# Fitting a nanobody to a GntR family regulator

A leucine sits on a loop of our target, a GntR family transcriptional regulator from Clostridiaceae, offering a binder something greasy to grip. The rest of the site spans strands and charge-rich helices. All structures and binding effects here are computed, not measured.

Target sequence: MLDFSDLQMNDLSPIYTQIVRYVKIRILRKDVANGEELPSRRILSATLGVNPNTIQKAYRIMEEEGFIVTYLGSKSILQFDDPTVEMIREDLLRGELSAFISEVKKMGYDRDKTCTLIREFWEKY

Starting nanobody: QVQLQESGGGSVQPGGSLTLSCAASGYAVEDAPTGWFRQAPGKENEGVAAISAFRGITTYADSVKGRFTISRDNAKDTVYLRMNSLKPEDTAIYYCASLVYDDDYGDDILYWGQGTQVTVSS

Computed backbone of the complex, before any changes:
């Protein structure tokens, strides 16, 4: 069963998006298995202290995006293949890059200055 | 109120075909998994076919693979079971069931239809 014990949530985005992102990151880290069960909405609600309807919304989004399947028998299961993993990776990276570029432009950085900064910090982290 | 209502049952000769319908109300049918079950006289319920929420992944019992097809029409909130090459062994009451999230309960509830009779006799 997928363990959410290390999920730390914040007030910066809707809770359901944080849950969806957390699962995506776990898949990319390869520390969860294809076929692994998710907790019921009620169990996860109790674990995170979050309304079950918020959990349901997160689970529905993940089903629509195609890396969770819910079968008759009350089990929601991780179900993904290599193309799905790559789609998740590409989507999350695009989001991070978009947010970063938007912020540095607000700070007055042009492309050349931003690239110089990235080169310097790349070796540092 | 969540309700499931089966229709399309009847009598056919061996080798015949029937299509069962499961009309759902009180929820969007694509949001929940749905399955068909059957109970022959003196036997336990057995799963026949199921279709998952959203993606519509289908599964079948070995005894009906290649003969039965489950499908879903989201616009009509209806799940179908097309049964071809029917055999006397397929004689049973057929039930649909769906696992639907209930906002007040805070989890899934399993709902059943009342059933529709299918009889295959020579």
């Amino acid at each position: 069963m997928l363990d959410f014990s290390d999920l730390q949530m914040n007030d910066l985005s809707p809770i359901y998006t944080q849950i969806v992102r957390y699962v995506k990151i776990r898949i990319l880290r390869k520390d969860v298995a294809n076929g692994e069960e998710l907790p019921s909405r009620r169990i996860l609600s109790a674990t995170l202290g979050v309304n079950p309807n918020t959990i349901q919304k997160a689970y529905r989004i993940m089903e629509e995006e195609g890396f969770i399947v819910t079968y008759l028998g009350s089990k929601s299961i991780l179900q993904f293949d290599d193309p799905t993993v790559e789609m998740i990776r590409e989507d999350l990276l695009r989001g991070e890059l978009s947010a970063f570029i938007s912020e540095v432009k607000k700070m007055g950085y042009d492309r050349d200055k931003t690239c110089t900064l990235i080169r310097e910090f790349w070796e540092k982290y | 109120q969540v309700q499931l209502q089966e229709s399309g049952g009847g009598s056919v000769q061996p080798g015949g075909s029937l299509t069962l319908s499961c009309a759902a109300s009180g929820y969007a049918v694509e949001d929940a998994p749905t399955g068909w079950f059957r109970q022959a006289p003196g036997k336990e319920n057995e799963g026949v076919a199921a279709i998952s929420a959203f993606r519509g992944i289908t599964t079948y019992a070995d005894s009906v693979k290649g003969r039965f097809t489950i499908s879903r029409d989201n616009a009509k909130d209806t799940v179908y079971l097309r049964m071809n090459s029917l055999k006397p062994e397929d004689t049973a009451i057929y039930y649909c069931a769906s696992l639907v999230y209930d906002d007040d309960y805070g989890d899934d509830i399993l709902y059943w239809g009342q059933g529709t009779q299918v009889t295959v006799s020579s």

Numbering is sequential along each chain. That leucine, L72, meets the nanobody's P33 and F37. The binding loop CDR2 covers target residues from R60 to V69, while CDR3 reaches R41, R42 and N53. Each variant is built on the current lead, initially this starting design, and compared with it.

## 1. Positions 54 and 107

Problem: Are F to H at position 54 and D to Y at position 107 predicted to strengthen or weaken binding?

Solution: They are predicted to weaken it greatly. The lead's F54 rests against target R60, E63 and E64, and its D107 against R42. Losing an acid beside an arginine may hurt, but the variant cannot be placed reliably.

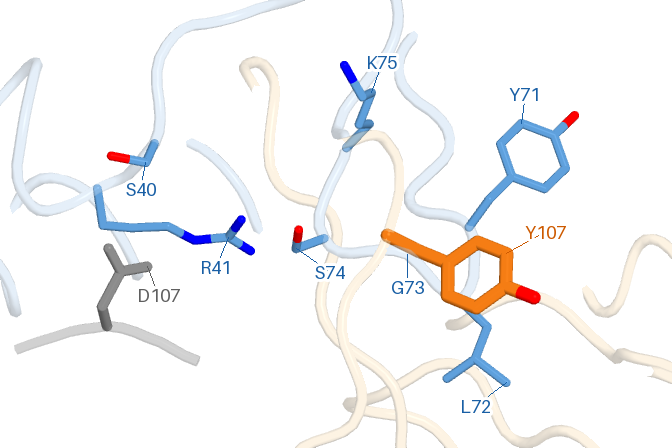
D to Y at position 107, overlaid on the lead's pose, with the old side chain gray, the new one orange, and target residues including R41, L72 and S74 blue. Here and below, any dashes link polar atoms that lie close in one sampled model; the text follows the consensus of the predictions, so the two can differ.

## 2. Positions 35 and 99

Problem: Do G to W at position 35 and L to Y at position 99 make the modelled complex less stable?

Solution: Yes, far less. Both original residues only graze target L72. Two bulky rings may crowd that loop, though no dependable structure emerges to check.

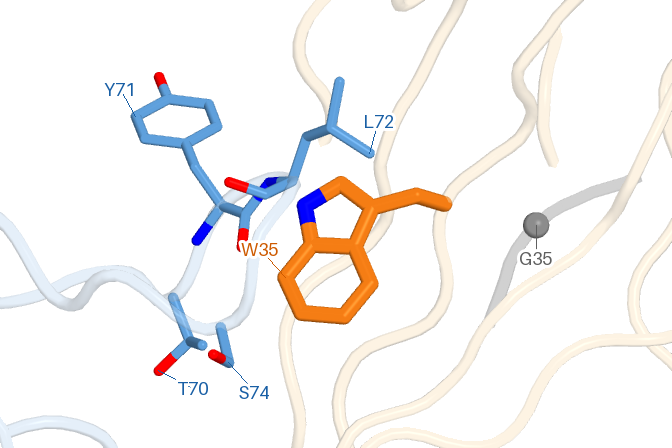
G to W at position 35, near target T70, Y71, L72 and S74.

## 3. Positions 54 and 103

Problem: With F to R at position 54 and D to H at position 103, is the nanobody expected to hold on as well?

Solution: Yes, about as well, and the lead stays. R54 gives up target R60 but forms a salt bridge with E64, while H103 hydrogen-bonds to target N53. Elsewhere, a backbone bond to target T70 appears and one to R42 disappears, so gains and losses may cancel.

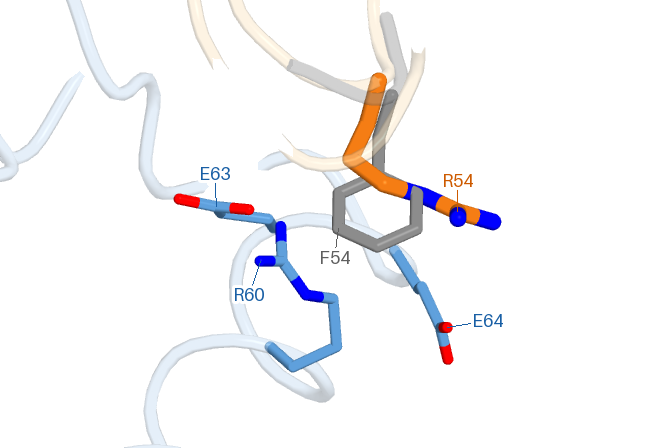
F to R at position 54, beside target R60, E63 and E64.

## 4. Positions 33 and 106

Problem: Do P to Y at position 33 and G to R at position 106 strengthen or weaken predicted binding?

Solution: They weaken it sharply, leaving no convincing placement. The lead's compact P33 nestles against target T70, Y71 and L72, where tyrosine may not fit. R106 could also be repelled by the target's R41 and R42.

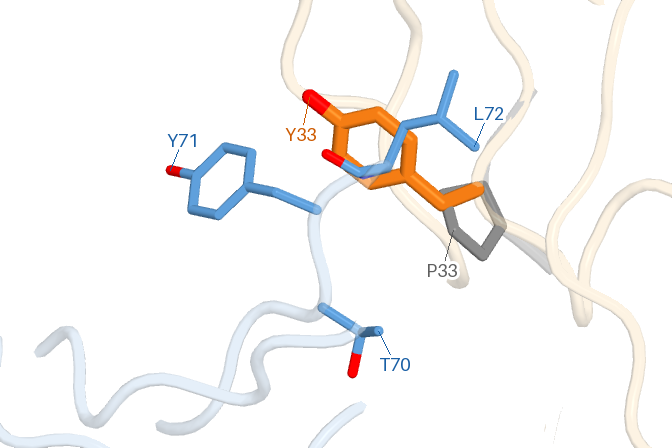
P to Y at position 33, overlaid on the lead's pose beside target T70, Y71 and L72.

## 5. Positions 54 and 106

Problem: Are F to Y at position 54 and G to A at position 106 predicted to destabilize the association?

Solution: Yes. The additions are small: a hydroxyl on the ring facing target R60, E63 and E64, and a methyl near R42. Either spot may be cramped, but the geometry is too uncertain to tell.

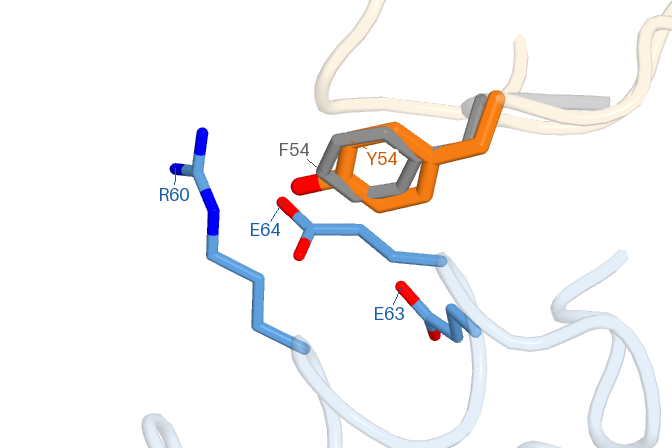
F to Y at position 54, beside target R60, E63 and E64.

## 6. Positions 54 and 98

Problem: After F to E at position 54 and S to D at position 98, is the predicted grip as good?

Solution: No, it is far weaker. E54 would face the target's acidic E63 and E64, and D98 would bring charge near its oily L72. Without a trustworthy pose, both mismatches remain conjecture.

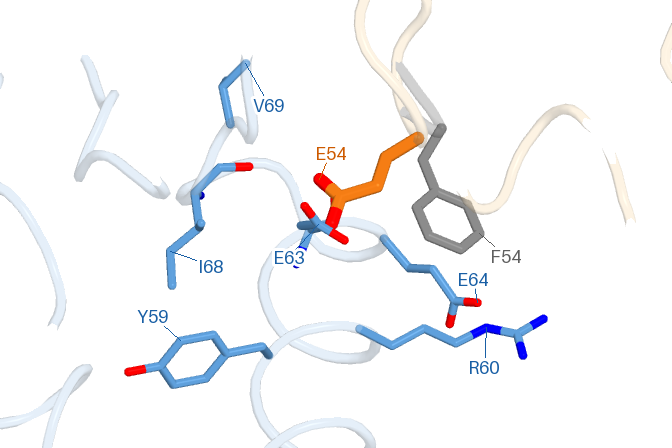
F to E at position 54, overlaid on the lead's pose near target R60, E63, E64 and V69.

## 7. Positions 98 and 101

Problem: Are S to L at position 98 and Y to I at position 101 predicted to help or hurt binding?

Solution: They are predicted to hurt badly, and no clear docking emerges. S98 hardly reaches target L72, but Y101 lies against target R41, P52, N53 and Q56, hydrogen-bonding to P52 and N53. Isoleucine has neither ring nor hydroxyl, which plausibly contributes.

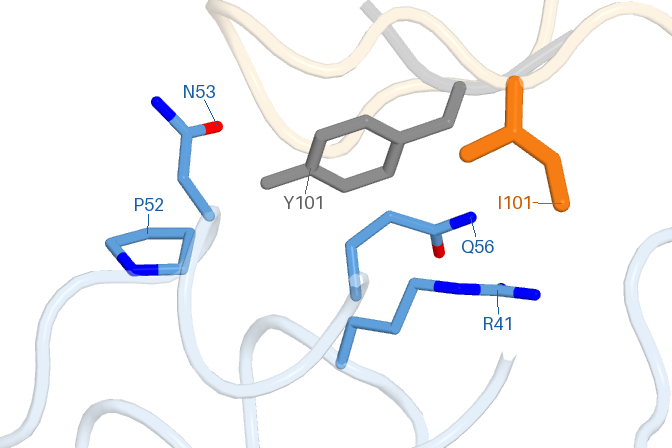
Y to I at position 101, among target R41, P52, N53 and Q56.

## 8. Positions 55 and 97

Problem: Do R to T at position 55 and A to E at position 97 lower the complex's computed stability?

Solution: No, it is about the same, and the lead stays. The shorter T55 loses arginine's hydrogen bond to the target's G66 backbone and only brushes E63 and V69. E97, like alanine, skims target L72. The contacts do not explain why the losses cost so little.

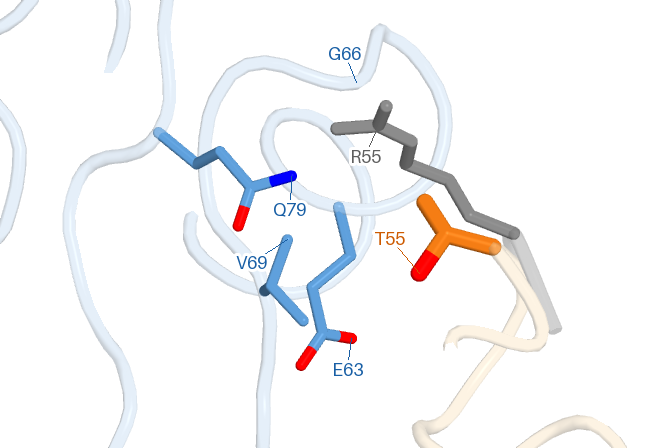
R to T at position 55, near target E63, G66, V69 and Q79.

## 9. Positions 28 and 101

Problem: Are A to T at position 28 and Y to W at position 101 predicted to strengthen or weaken binding?

Solution: They are predicted to strengthen it, and both enter the current lead. W101 gives up tyrosine's bonds to the target backbone, yet still lies against R41, P52 and Q56 and hydrogen-bonds to N53. Nearby, binder D107 gains a salt bridge to R42, and D103 a backbone bond to N53. Position 28 makes no lasting contact, so the broader ring is the likelier cause, though it is not tested alone.

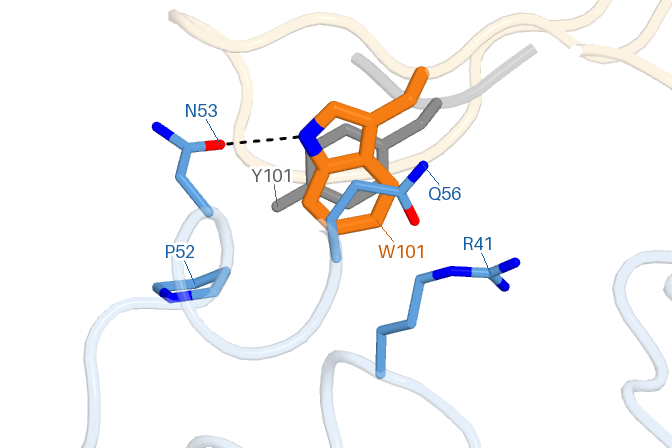
Y to W at position 101, among target R41, P52, N53 and Q56.

## 10. Positions 101 and 106

Problem: Do W to Y at position 101 and G to D at position 106 make the modelled association less stable?

Solution: Yes, and the nanobody sits differently. D106 hydrogen-bonds to target S40 and the R42 backbone, but Y101 keeps only R41 and Q56, losing P52 and N53. The new bonds apparently fail to compensate.

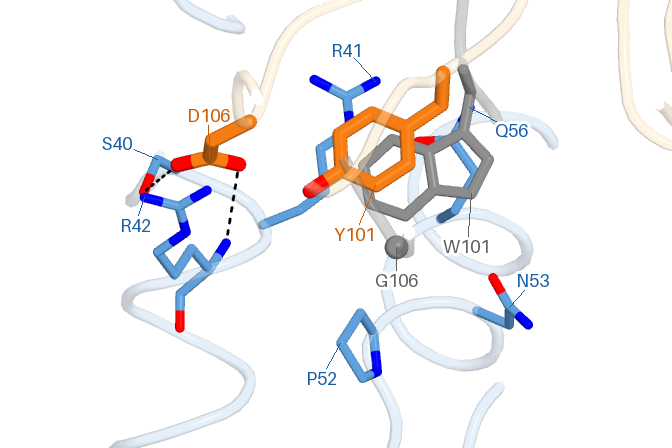
W to Y at position 101 and G to D at position 106, near target S40, R41, R42 and N53.

## 11. Positions 31 and 107

Problem: With D to F at position 31 and D to Y at position 107, is the nanobody expected to hold on as well?

Solution: No, far less well, and its placement is unresolved. The lead's D31 and D107 form salt bridges with target R60 and R42 respectively. Neutral rings cannot reproduce that pairing, a likely reason for the drop.

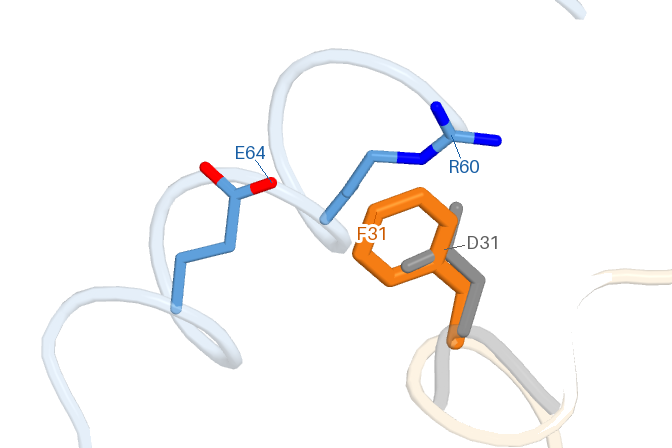
D to F at position 31, overlaid on the lead's pose beside target R60 and E64.

## 12. Positions 99 and 103

Problem: Do L to E at position 99 and D to E at position 103 strengthen or weaken predicted binding?

Solution: They strengthen it, and both join the current lead. Leucine merely leans on target G73 and S74, whereas E99 hydrogen-bonds to their backbone while resting against L72 and G73. A carboxylate suits a loop's exposed backbone NH groups. E103 keeps the same contacts with target N53, which points toward position 99 without proving it.

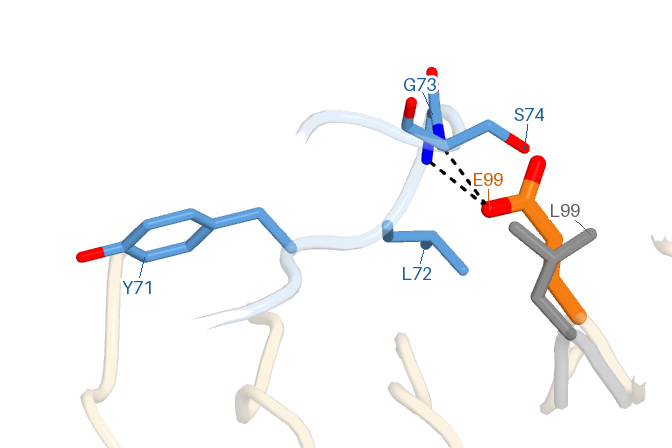
L to E at position 99, beside target Y71, L72, G73 and S74.

## 13. Positions 33 and 101

Problem: Are P to A at position 33 and W to Y at position 101 predicted to destabilize the complex?

Solution: Yes, severely. A33 loses touch with target T70. Y101 hydrogen-bonds to the backbone of target P52 and N53 but stops packing against P52, and binder F54 loses R60. Close packing seems to matter more here than extra hydrogen bonds.

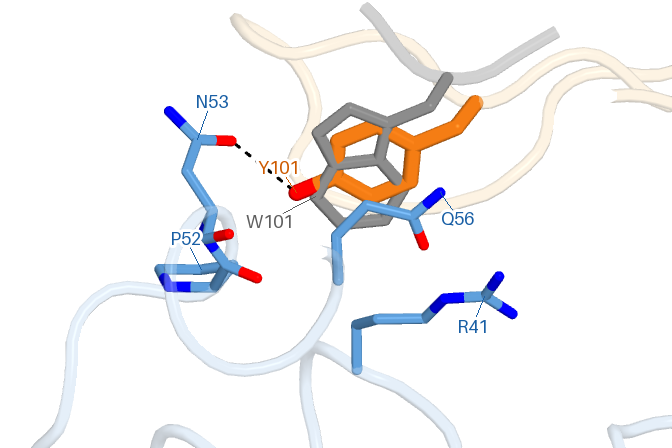
W to Y at position 101, among target R41, P52, N53 and Q56.

## 14. Positions 54 and 98

Problem: After F to N at position 54 and S to F at position 98, is the predicted hold as firm?

Solution: No, it loosens. N54 trades broad contact with the target helix for a hydrogen bond to E63, and neighboring R55 lets go of target V69 and Q79. F98 still scarcely reaches target L72, so it probably offers little in return.

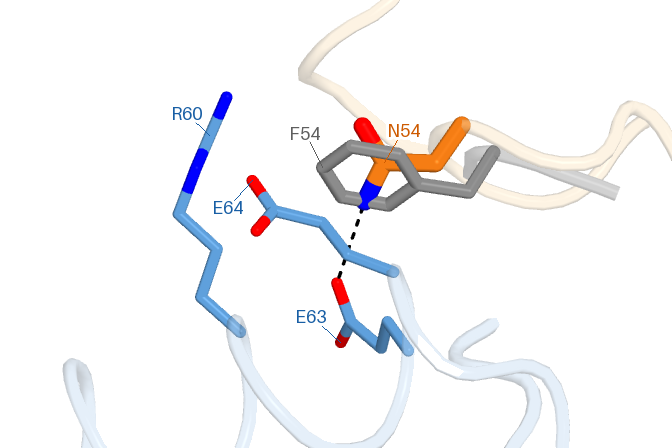
F to N at position 54, beside target R60, E63 and E64.

## 15. Positions 98 and 99

Problem: Are S to L at position 98 and E to W at position 99 predicted to strengthen or weaken binding?

Solution: They are predicted to weaken it greatly, with no credible bound arrangement. Tryptophan cannot accept hydrogen bonds from target G73 and S74 as glutamate can, and its bulk may crowd the loop, as suspected in variant 2.

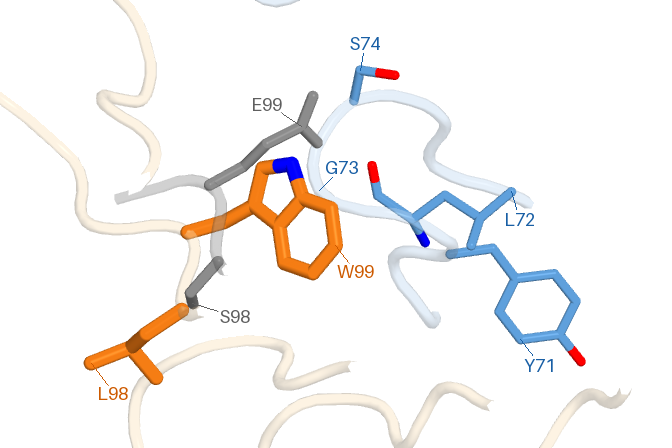
S to L at position 98 and E to W at position 99, beside target Y71, L72, G73 and S74.

## 16. Positions 35 and 57

Problem: Do G to E at position 35 and I to M at position 57 make the modelled association less stable?

Solution: No, it is about as stable, and the lead stays. E35 settles against target L72, while M57 keeps target V69 and swaps Y71 for Q79. Binder T59 picks up Y71, so the packing seems rearranged without net benefit.

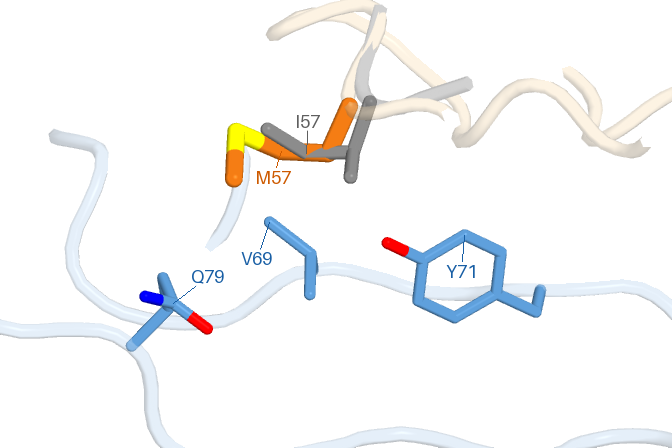
I to M at position 57, near target V69, Y71 and Q79.

## What this target wants

The best design is variant 12, carrying T28, E99, W101 and E103. It is predicted to bind far better than the start, with moderate confidence in its interface.

Final sequence: QVQLQESGGGSVQPGGSLTLSCAASGYTVEDAPTGWFRQAPGKENEGVAAISAFRGITTYADSVKGRFTISRDNAKDTVYLRMNSLKPEDTAIYYCASEVWDEDYGDDILYWGQGTQVTVSS

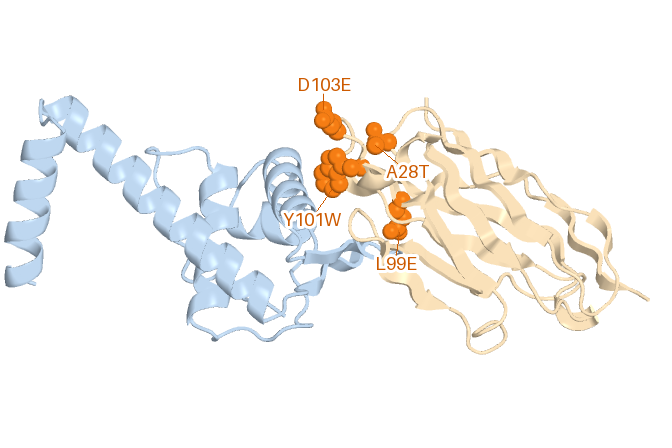
The final complex, with the target pale blue, the nanobody pale orange and its substituted side chains as orange spheres.

The predictions favor tryptophan at binder position 101, against target R41, P52 and Q56, and glutamate at 99, bonding to the loop backbone just past L72. They also favor keeping the acids D31, D107 and D108 opposite target R60, R42 and R41.

On the nanobody, compact P33 and G106 appear worth preserving. Position 54 suits phenylalanine, with arginine tolerated beside the target's glutamates, while 55, 57 and 103 allow some variation.

Because substitutions come in pairs, individual blame is uncertain. Still, the predictions argue against large rings at 33, 35 or 99, against replacing S98 or putting an acid at 54, and against trading salt bridges for aromatic bulk.